A leucine juts from a helix of this acyl carrier protein from Rickettsiales, a greasy side chain with acidic neighbours on either side. The binder is a nanobody, and both chains are numbered sequentially, not by an antibody scheme. All structures and changes in binding described here are computed, not measured.

Target: MSENIEQKIIAPSVDTLKNDDVKALDRAKIEQKIIQIVAETLRIDETKISLGSKFGDDLAADSLDLVELMMAIEEAFKCDIPDTETKKISTVADAVDYVTKHLNS

Starting nanobody: QVQLVESGGGLVQAGGSLRLSCVVSGSTLNNVRVGWYRQAPGKQRELVAAILTGGTPYYVDSVKGRFTISKDNAKKTVYLQMNSLKPEDTADYFCNLLDYDRGREPVWGQGTQVTVSS

Computed backbone of the complex, before any changes:
Amino acid sequence: MSENIEQKIIAPSVDTLKNDDVKALDRAKIEQKIIQIVAETLRIDETKISLGSKFGDDLAADSLDLVELMMAIEEAFKCDIPDTETKKISTVADAVDYVTKHLNS
Amino acid sequence: QVQLVESGGGLVQAGGSLRLSCVVSGSTLNNVRVGWYRQAPGKQRELVAAILTGGTPYYVDSVKGRFTISKDNAKKTVYLQMNSLKPEDTADYFCNLLDYDRGREPVWGQGTQVTVSS
């Protein structure tokens, strides 16, 4: 697939779509940043992480790993994740959804 | 091989204090995450306090302001200072360490019993 698949699409000066795609880019940036945080915190390869990955079952995160993850996410996005919301966050996608909702609210 | 030995538990009256120690062998404590967990009879083991990667302390709500976690890398010891103890703090307390220079497998100590009487 061509160098226009992701490299070029991603990089072309970023012939970014005009303003009507700003929200989609913001989510994609949130996704990428959260995956980086997960990889750094759990010390695993980013390629082993997907949006559907379950922190416990798929990524072997224990309770303290989850604390570190949530704190790192709070710091990176300057948001607050209360204990009640932490209990609902079990997948990478859940974390992305939470952050997206609270940055856009 | 990393080994952890807890000590400092005992019987104390409500309002009292105890200092738990976790002596570590086989780690420099330079690139680690350490935690104290506790388990009351019939309950699941739960996190109490931790020193996270990068040195930031973390406490569960029920112990904030009463407990202090610290480590002394020269003595290879992790501490939990427990003040204003309550009967509900009664549990076996376990030290847990993950040394990132040695992989992702955490190590547990044997536990030390804390009993708080009222």

That leucine is Leu64. At the outset, the binder's Arg33, Leu47 and Ala50 lie against it, and Arg33 also forms salt bridges with the target's Asp62 and Asp65. In CDR2, Leu52 rests on the target's Val67, Glu68 and Met71, while Tyr100 in CDR3 meets its Arg43. Substitutions are always in the binder, and each variant is built on and compared with the working design, the best so far.

## Variant 1: Y58V

Once Y58V is introduced, the predicted interaction weakens sharply. Tyr58, in CDR2, lies against the target's Val67, and the shorter valine may not reach it. No reliable binding pose emerges, so the starting design stays.

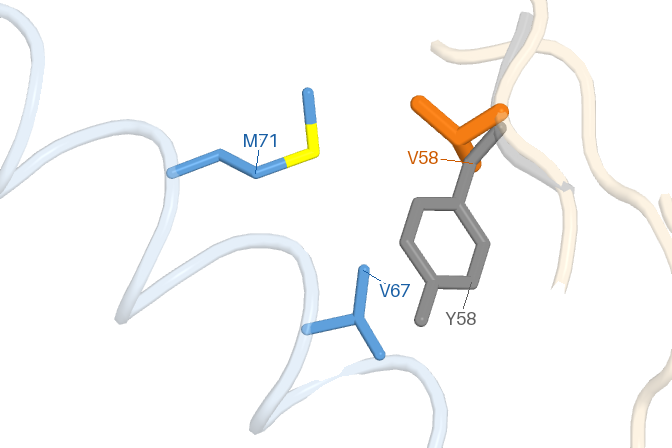
Y58V overlaid on the earlier pose near target Val67 and Met71, with the old side chain gray, the new one orange and target residues blue. Only one of the repeated predictions is pictured each time, with dashes for its possible hydrogen bonds; the discussion ignores those that don't recur across predictions.

## Variant 2: N30S, T53R, Y58V

Provided N30S, T53R and Y58V are present, the binder's hold is expected to loosen. Asn30 in CDR1 has no steady partner, but Thr53 in CDR2 hydrogen-bonds to the target's Glu68. The pose is again uncertain. Losing Tyr58 could explain the setback, and the set is dropped.

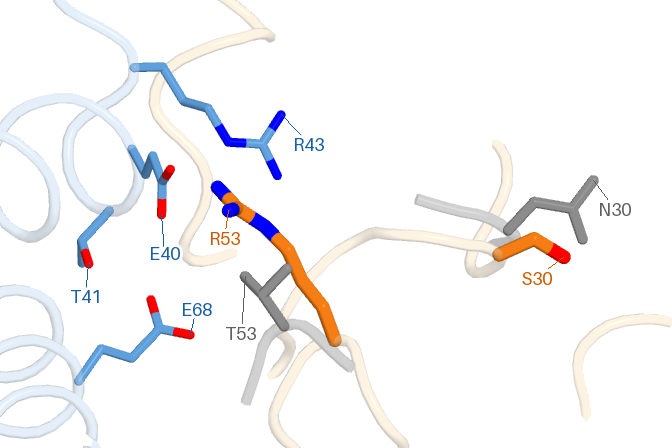
T53R and N30S overlaid on the earlier pose, with target Glu40, Thr41, Arg43 and Glu68.

## Variant 3: T53R, G54P, L98T

Together, T53R, G54P and L98T probably improve predicted binding greatly. Arg53 keeps the backbone hydrogen bond to the target's Glu68, adds a salt bridge to it, and reaches the backbone of Thr41. A long, positive side chain suits this acidic spot.

Neither Pro54 nor Thr98, in CDR3, has a steady target contact, though proline may stiffen CDR2, so the credit cannot be divided. Elsewhere, Thr56 replaces Leu52 against the target's Met71, and Tyr100 trades contact with Arg43 for a hydrogen bond to Asp65. This becomes the working design.

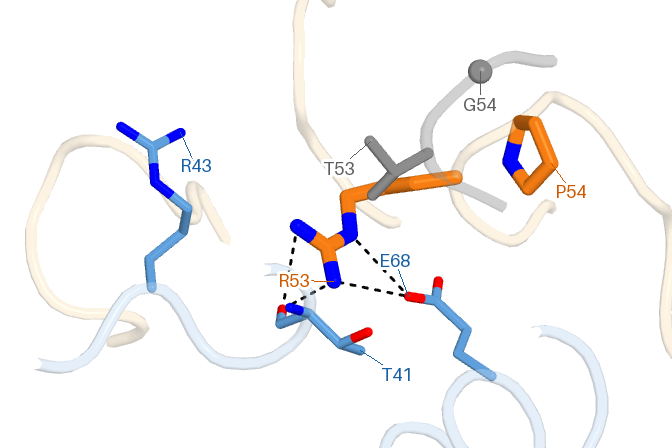
T53R and G54P, with target Thr41, Arg43 and Glu68.

## Variant 4: V34M

The V34M mutant is predicted to bind more avidly than the working design. Neither side chain at this CDR1 position steadily touches the target, so contacts do not explain the gain. Methionine might pack better within the nanobody, and it is carried forward.

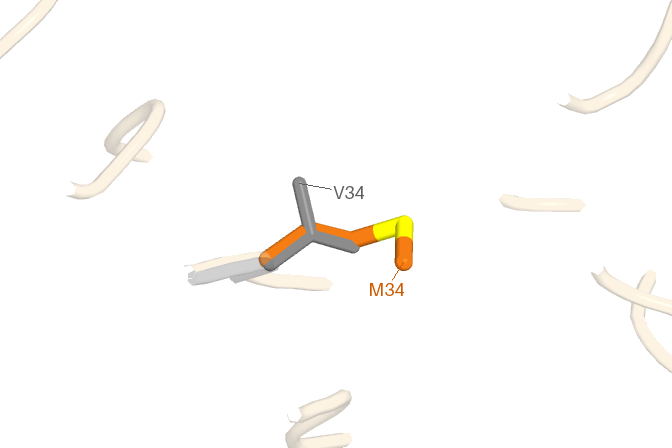
V34M, with no target residue close enough to draw.

## Variant 5: N30S, Y58V, P106E

Once N30S, Y58V and P106E are introduced, the modelled interaction strengthens. Ser30 stays clear of the target. Tyr58 had come to touch both Leu64 and Val67, and valine keeps only Leu64. Glu106 in CDR3 sits near the target's Asp62, an unfavourable pairing of like charges.

None of this explains the gain, although Pro54 now meets the target's Glu68 and Arg104 shifts its packing from Leu42 to Ala60. All three substitutions are kept. Y58V, costly at first, is tolerated here, so its effect seems to depend on its surroundings.

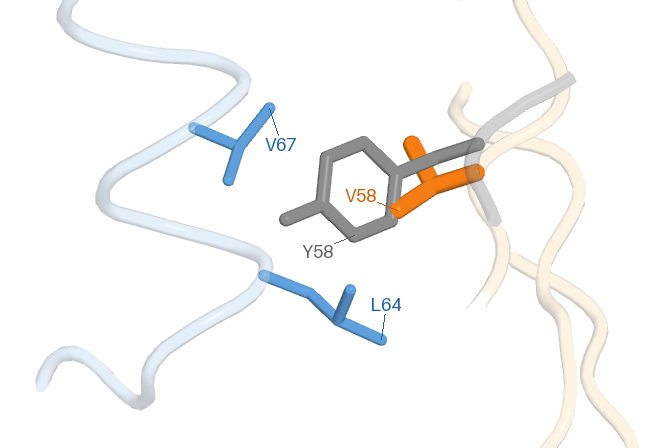
Y58V, with target Leu64 and Val67.

## Variant 6: V58T, D101E, R104K

With V58T, D101E and R104K, the predicted hold loosens. The more polar Thr58 only grazes the target's Leu64, while Glu101 preserves Asp101's salt bridge to Arg43. Arg104, also in CDR3, hydrogen-bonds to the target backbone at Leu42, Leu59 and Ala60 and pairs with Asp65. Lysine keeps just the Ala60 bond and the salt bridge, plausibly because it lacks arginine's broad fan of donors. Either loss could matter, and the set is dropped.

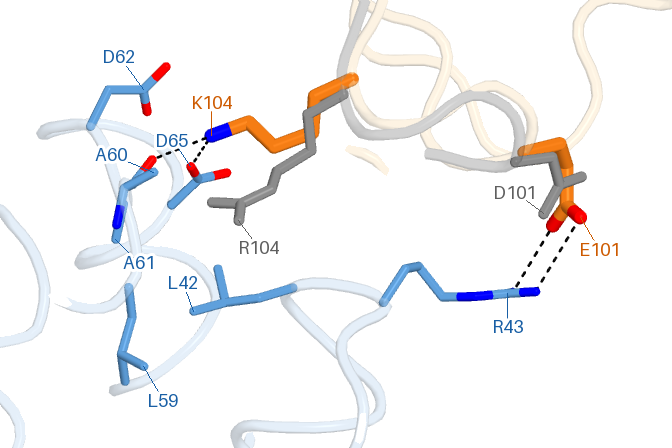
R104K and D101E, with target Leu42, Arg43, Leu59, Ala60, Asp62 and Asp65.

## Variant 7: R33S

R33S probably impairs predicted binding severely. Arg33, in CDR1, bridges the target's Asp62 and Asp65 while lying along Leu64. Serine has neither the charge nor the reach for this, and no dependable pose is found. Arginine stays.

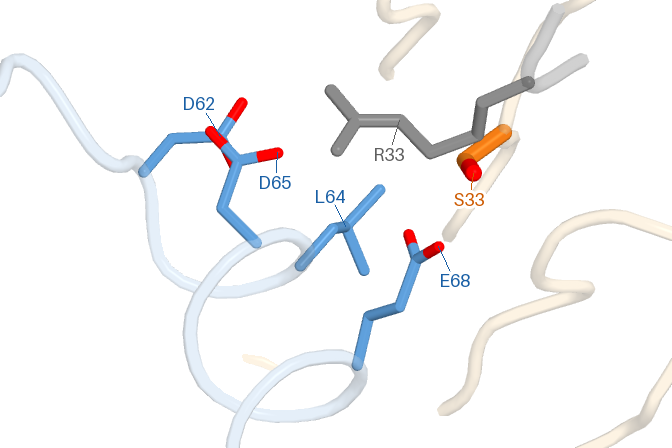
R33S, with target Asp62, Leu64, Asp65 and Glu68.

## Variant 8: R33H, L52I, Y100K

The mutant carrying R33H, L52I and Y100K is expected to bind far less avidly. Histidine is short and mostly neutral, a poor substitute for Arg33. Isoleucine reshapes a side chain nestled against the target's Leu64, Val67 and Glu68, and lysine puts positive charge where Tyr100 now touches both Arg43 and Asp65. The pose is unresolved, and none is kept.

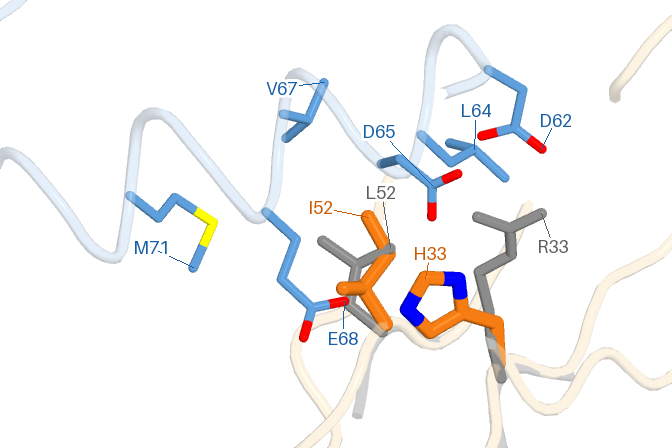
R33H and L52I overlaid on the earlier pose, with target Asp62, Leu64, Asp65, Val67, Glu68 and Met71.

## Variant 9: R33Y, Y100D, R104M

Once R33Y, Y100D and R104M are introduced, the computed interaction weakens drastically. Both arginines that pair with the target's Asp65 are gone, and an acid replaces the tyrosine that hydrogen-bonds to it. A charge mismatch is plausible, but there is no trustworthy pose to confirm it. The working design stands.

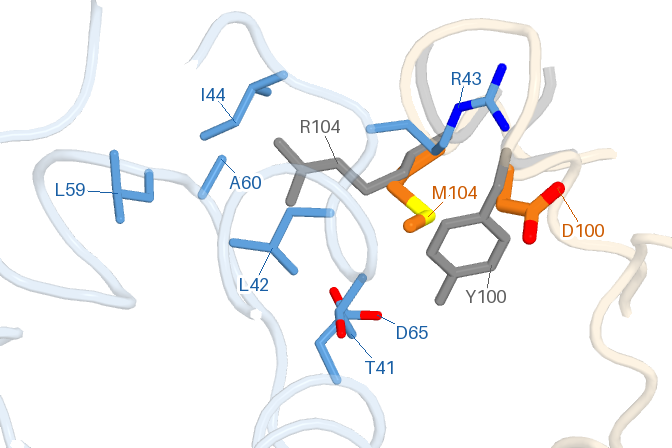
R104M and Y100D overlaid on the earlier pose, with target Leu42, Arg43, Leu59, Ala60 and Asp65.

## Variant 10: R53H

Provided R53H is present, the hold is predicted to loosen greatly. Histidine only brushes the target's Glu68, losing both the salt bridge and the hydrogen bond to Thr41's backbone. Pro54 and Tyr100 also lose packing. This lone substitution suggests that arginine's length and charge matter here, and Arg53 stays.

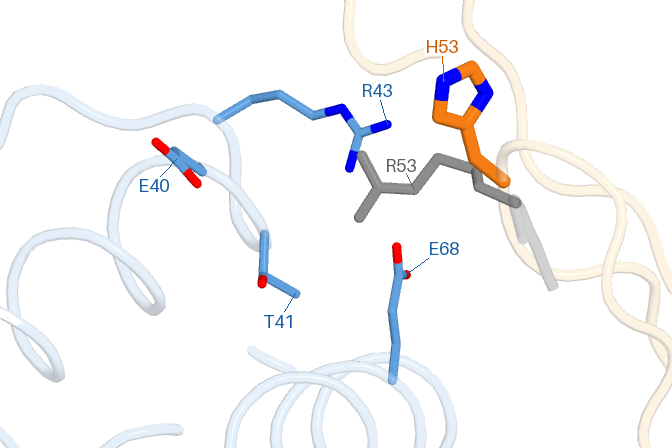
R53H, with target Glu40, Thr41, Arg43 and Glu68.

## Variant 11: P54T

P54T probably impairs modelled binding. Proline rests against the target's Glu68, whereas threonine makes only glancing contact with Glu68 and Met71. Arg53 also stops packing against Glu68, hinting that the rigid proline helps position its neighbour. Proline is retained.

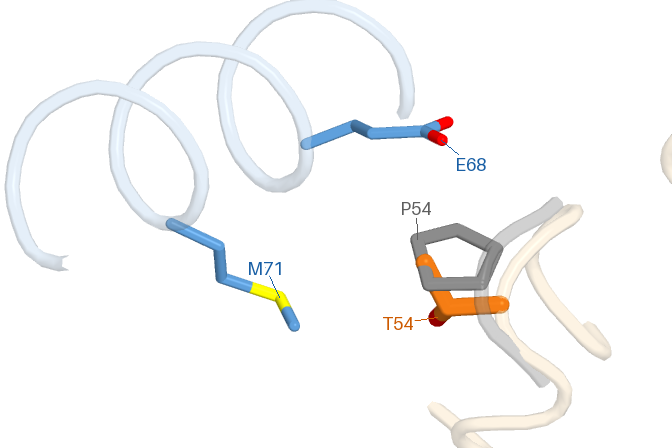
P54T, with target Glu68 and Met71.

## Variant 12: N31D, R53T, E106P

The mutant with N31D, R53T and E106P should, by prediction, bind far less avidly. Asn31 in CDR1 only skims the target's Arg43, and proline removes the like charge near Asp62. Threonine, however, cannot form Arg53's salt bridge to Glu68. That is the likeliest cost, though the pose is uncertain, and the set is discarded.

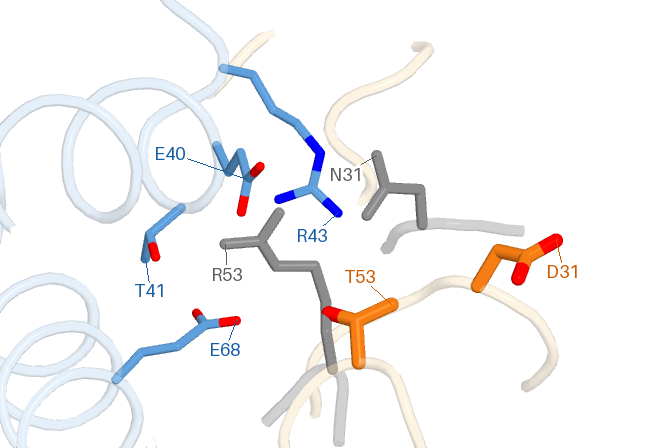
R53T and N31D, with target Glu40, Thr41, Arg43 and Glu68.

## Variant 13: N31Y, R33E, P54A

Once N31Y, R33E and P54A are introduced, the predicted interaction weakens steeply. Glutamate in place of Arg33 would face the target's Asp62 and Asp65 and probably be repelled. Added bulk at 31 and the loss of Pro54 may contribute. No convincing pose results, and nothing is kept.

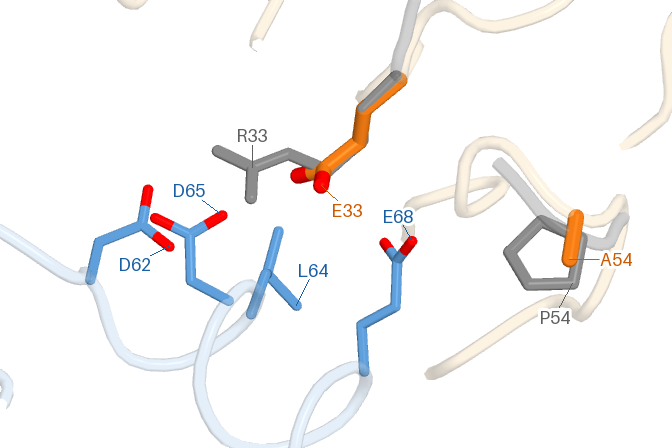
R33E and P54A overlaid on the earlier pose, with target Asp62, Leu64, Asp65 and Glu68.

## Variant 14: R33W, L52R, Y100W

With R33W, L52R and Y100W, the hold is expected to loosen severely. The variant gives up Arg33's salt bridges, puts a charge by the target's hydrophobic Leu64 and Val67, and removes Tyr100's hydroxyl. Its pose is undetermined, any of these could be responsible, and it is set aside.

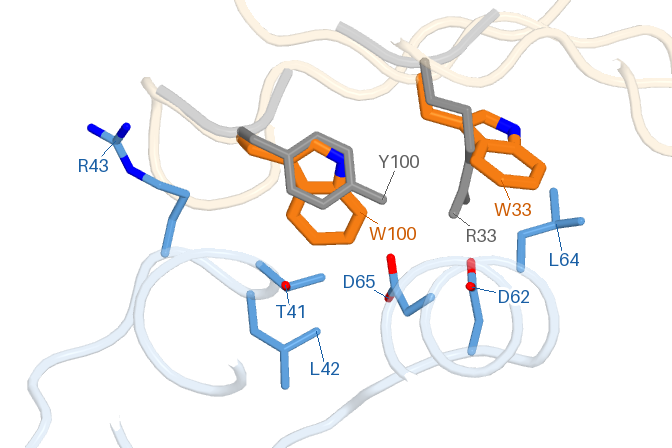
Y100W and R33W overlaid on the earlier pose, with target Arg43, Asp62, Leu64 and Asp65.

## Variant 15: R33W

R33W alone probably impairs predicted binding greatly. Tryptophan could cover the target's Leu64 but cannot form salt bridges with Asp62 or Asp65, and no reliable pose appears. Taken with R33S, this suggests that bulk cannot stand in for charge. Arg33 remains.

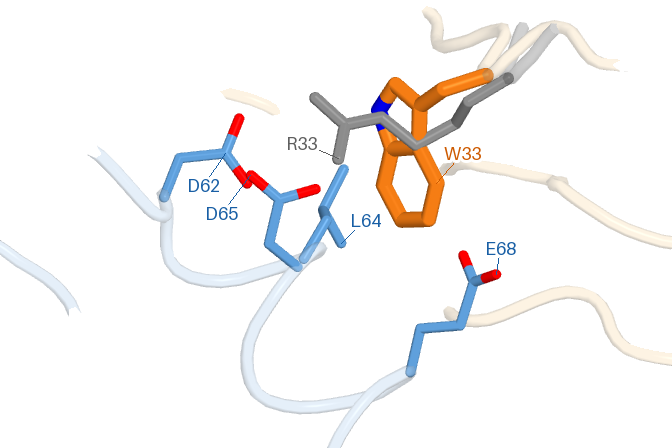
R33W overlaid on the earlier pose, with target Asp62, Leu64, Asp65 and Glu68.

## Variant 16: V58I

The V58I mutant is predicted to bind about as well as the working design. Both side chains lie against the target's Leu64, and the extra carbon finds no new partner. Valine stays.

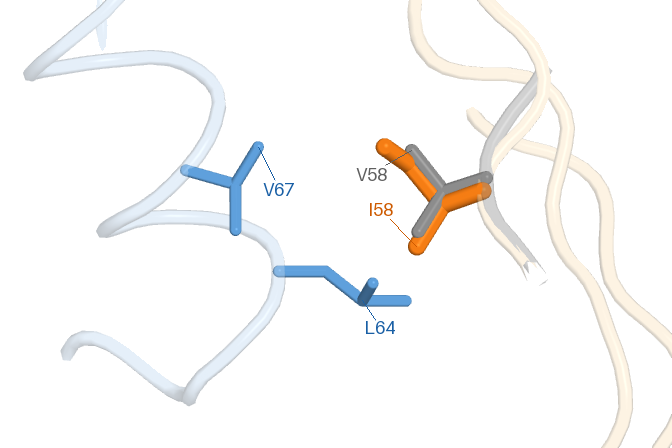
V58I, with target Leu64 and Val67.

## Variant 17: R33S, L52D, R104H

Once R33S, L52D and R104H are introduced, the modelled interaction weakens sharply, leaving no credible pose. R33S is damaging even alone, so little can be concluded about the others. Still, aspartate would sit near the target's Glu68, and histidine is unlikely to span Arg104's backbone partners. None is adopted.

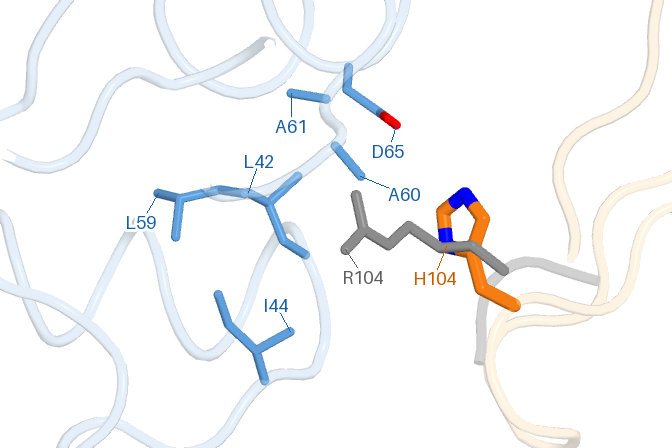
R104H overlaid on the earlier pose, with target Leu42, Leu59, Ala60 and Asp65.

## Variant 18: N31R, A50R, R104I

Provided N31R, A50R and R104I are present, the predicted hold loosens greatly. Arg31 would bring like charge near the target's Arg43, Arg50 could crowd Leu64, and isoleucine cannot make Arg104's hydrogen bonds or salt bridge. Without a dependable pose these remain inferences, and the working design stands.

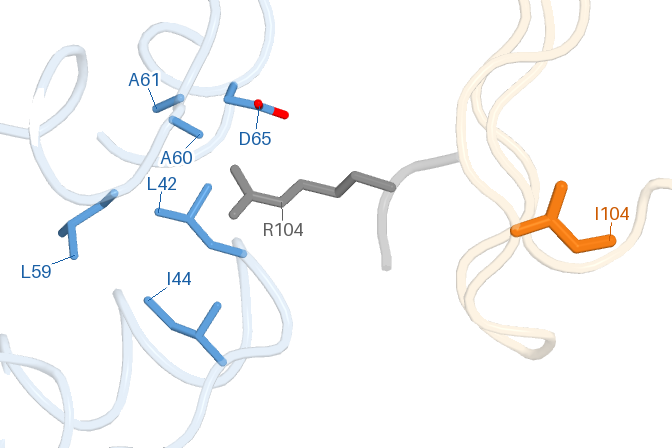
R104I overlaid on the earlier pose, with target Leu42, Leu59, Ala60 and Asp65.

## What the target wants

The best design is variant 5, which carries N30S, V34M, T53R, G54P, Y58V, L98T and P106E. It has a confidently modelled interface and is predicted to bind far better than the start.

Final nanobody: QVQLVESGGGLVQAGGSLRLSCVVSGSTLSNVRMGWYRQAPGKQRELVAAILRPGTPVYVDSVKGRFTISKDNAKKTVYLQMNSLKPEDTADYFCNLTDYDRGREEVWGQGTQVTVSS

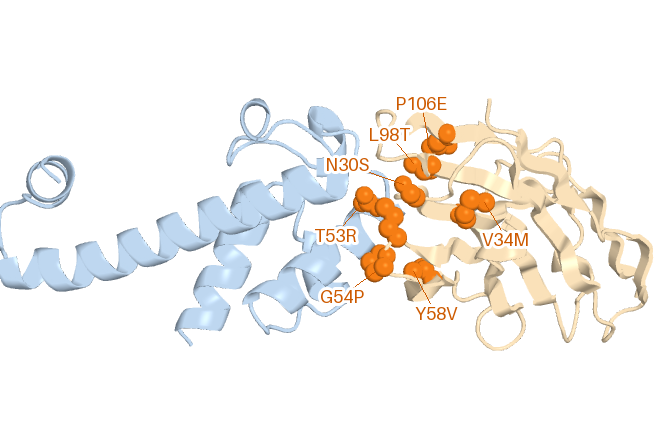
The final complex, with the target pale blue, the binder pale orange and side chains that differ from the start as orange spheres.

The predictions favor a hydrophobic cradle for the target's Leu64, ringed by arginines. The binder's Leu47, Ala50, Leu52 and Val58 form the cradle, with isoleucine serving equally at 58. Arg33 pairs with the target's Asp62 and Asp65, and Arg53 with Glu68 and the Thr41 backbone; single substitutions support both. Arg104 ties Asp65 to nearby target backbone, though it is only ever changed alongside other residues. Pro54 and Met34 are also favored, while Tyr100 and Asp101 engage the target's Asp65 and Arg43.

The predictions argue against shortening, neutralizing or reversing the charge of those arginines and, less conclusively, against placing polar or charged side chains in the cradle.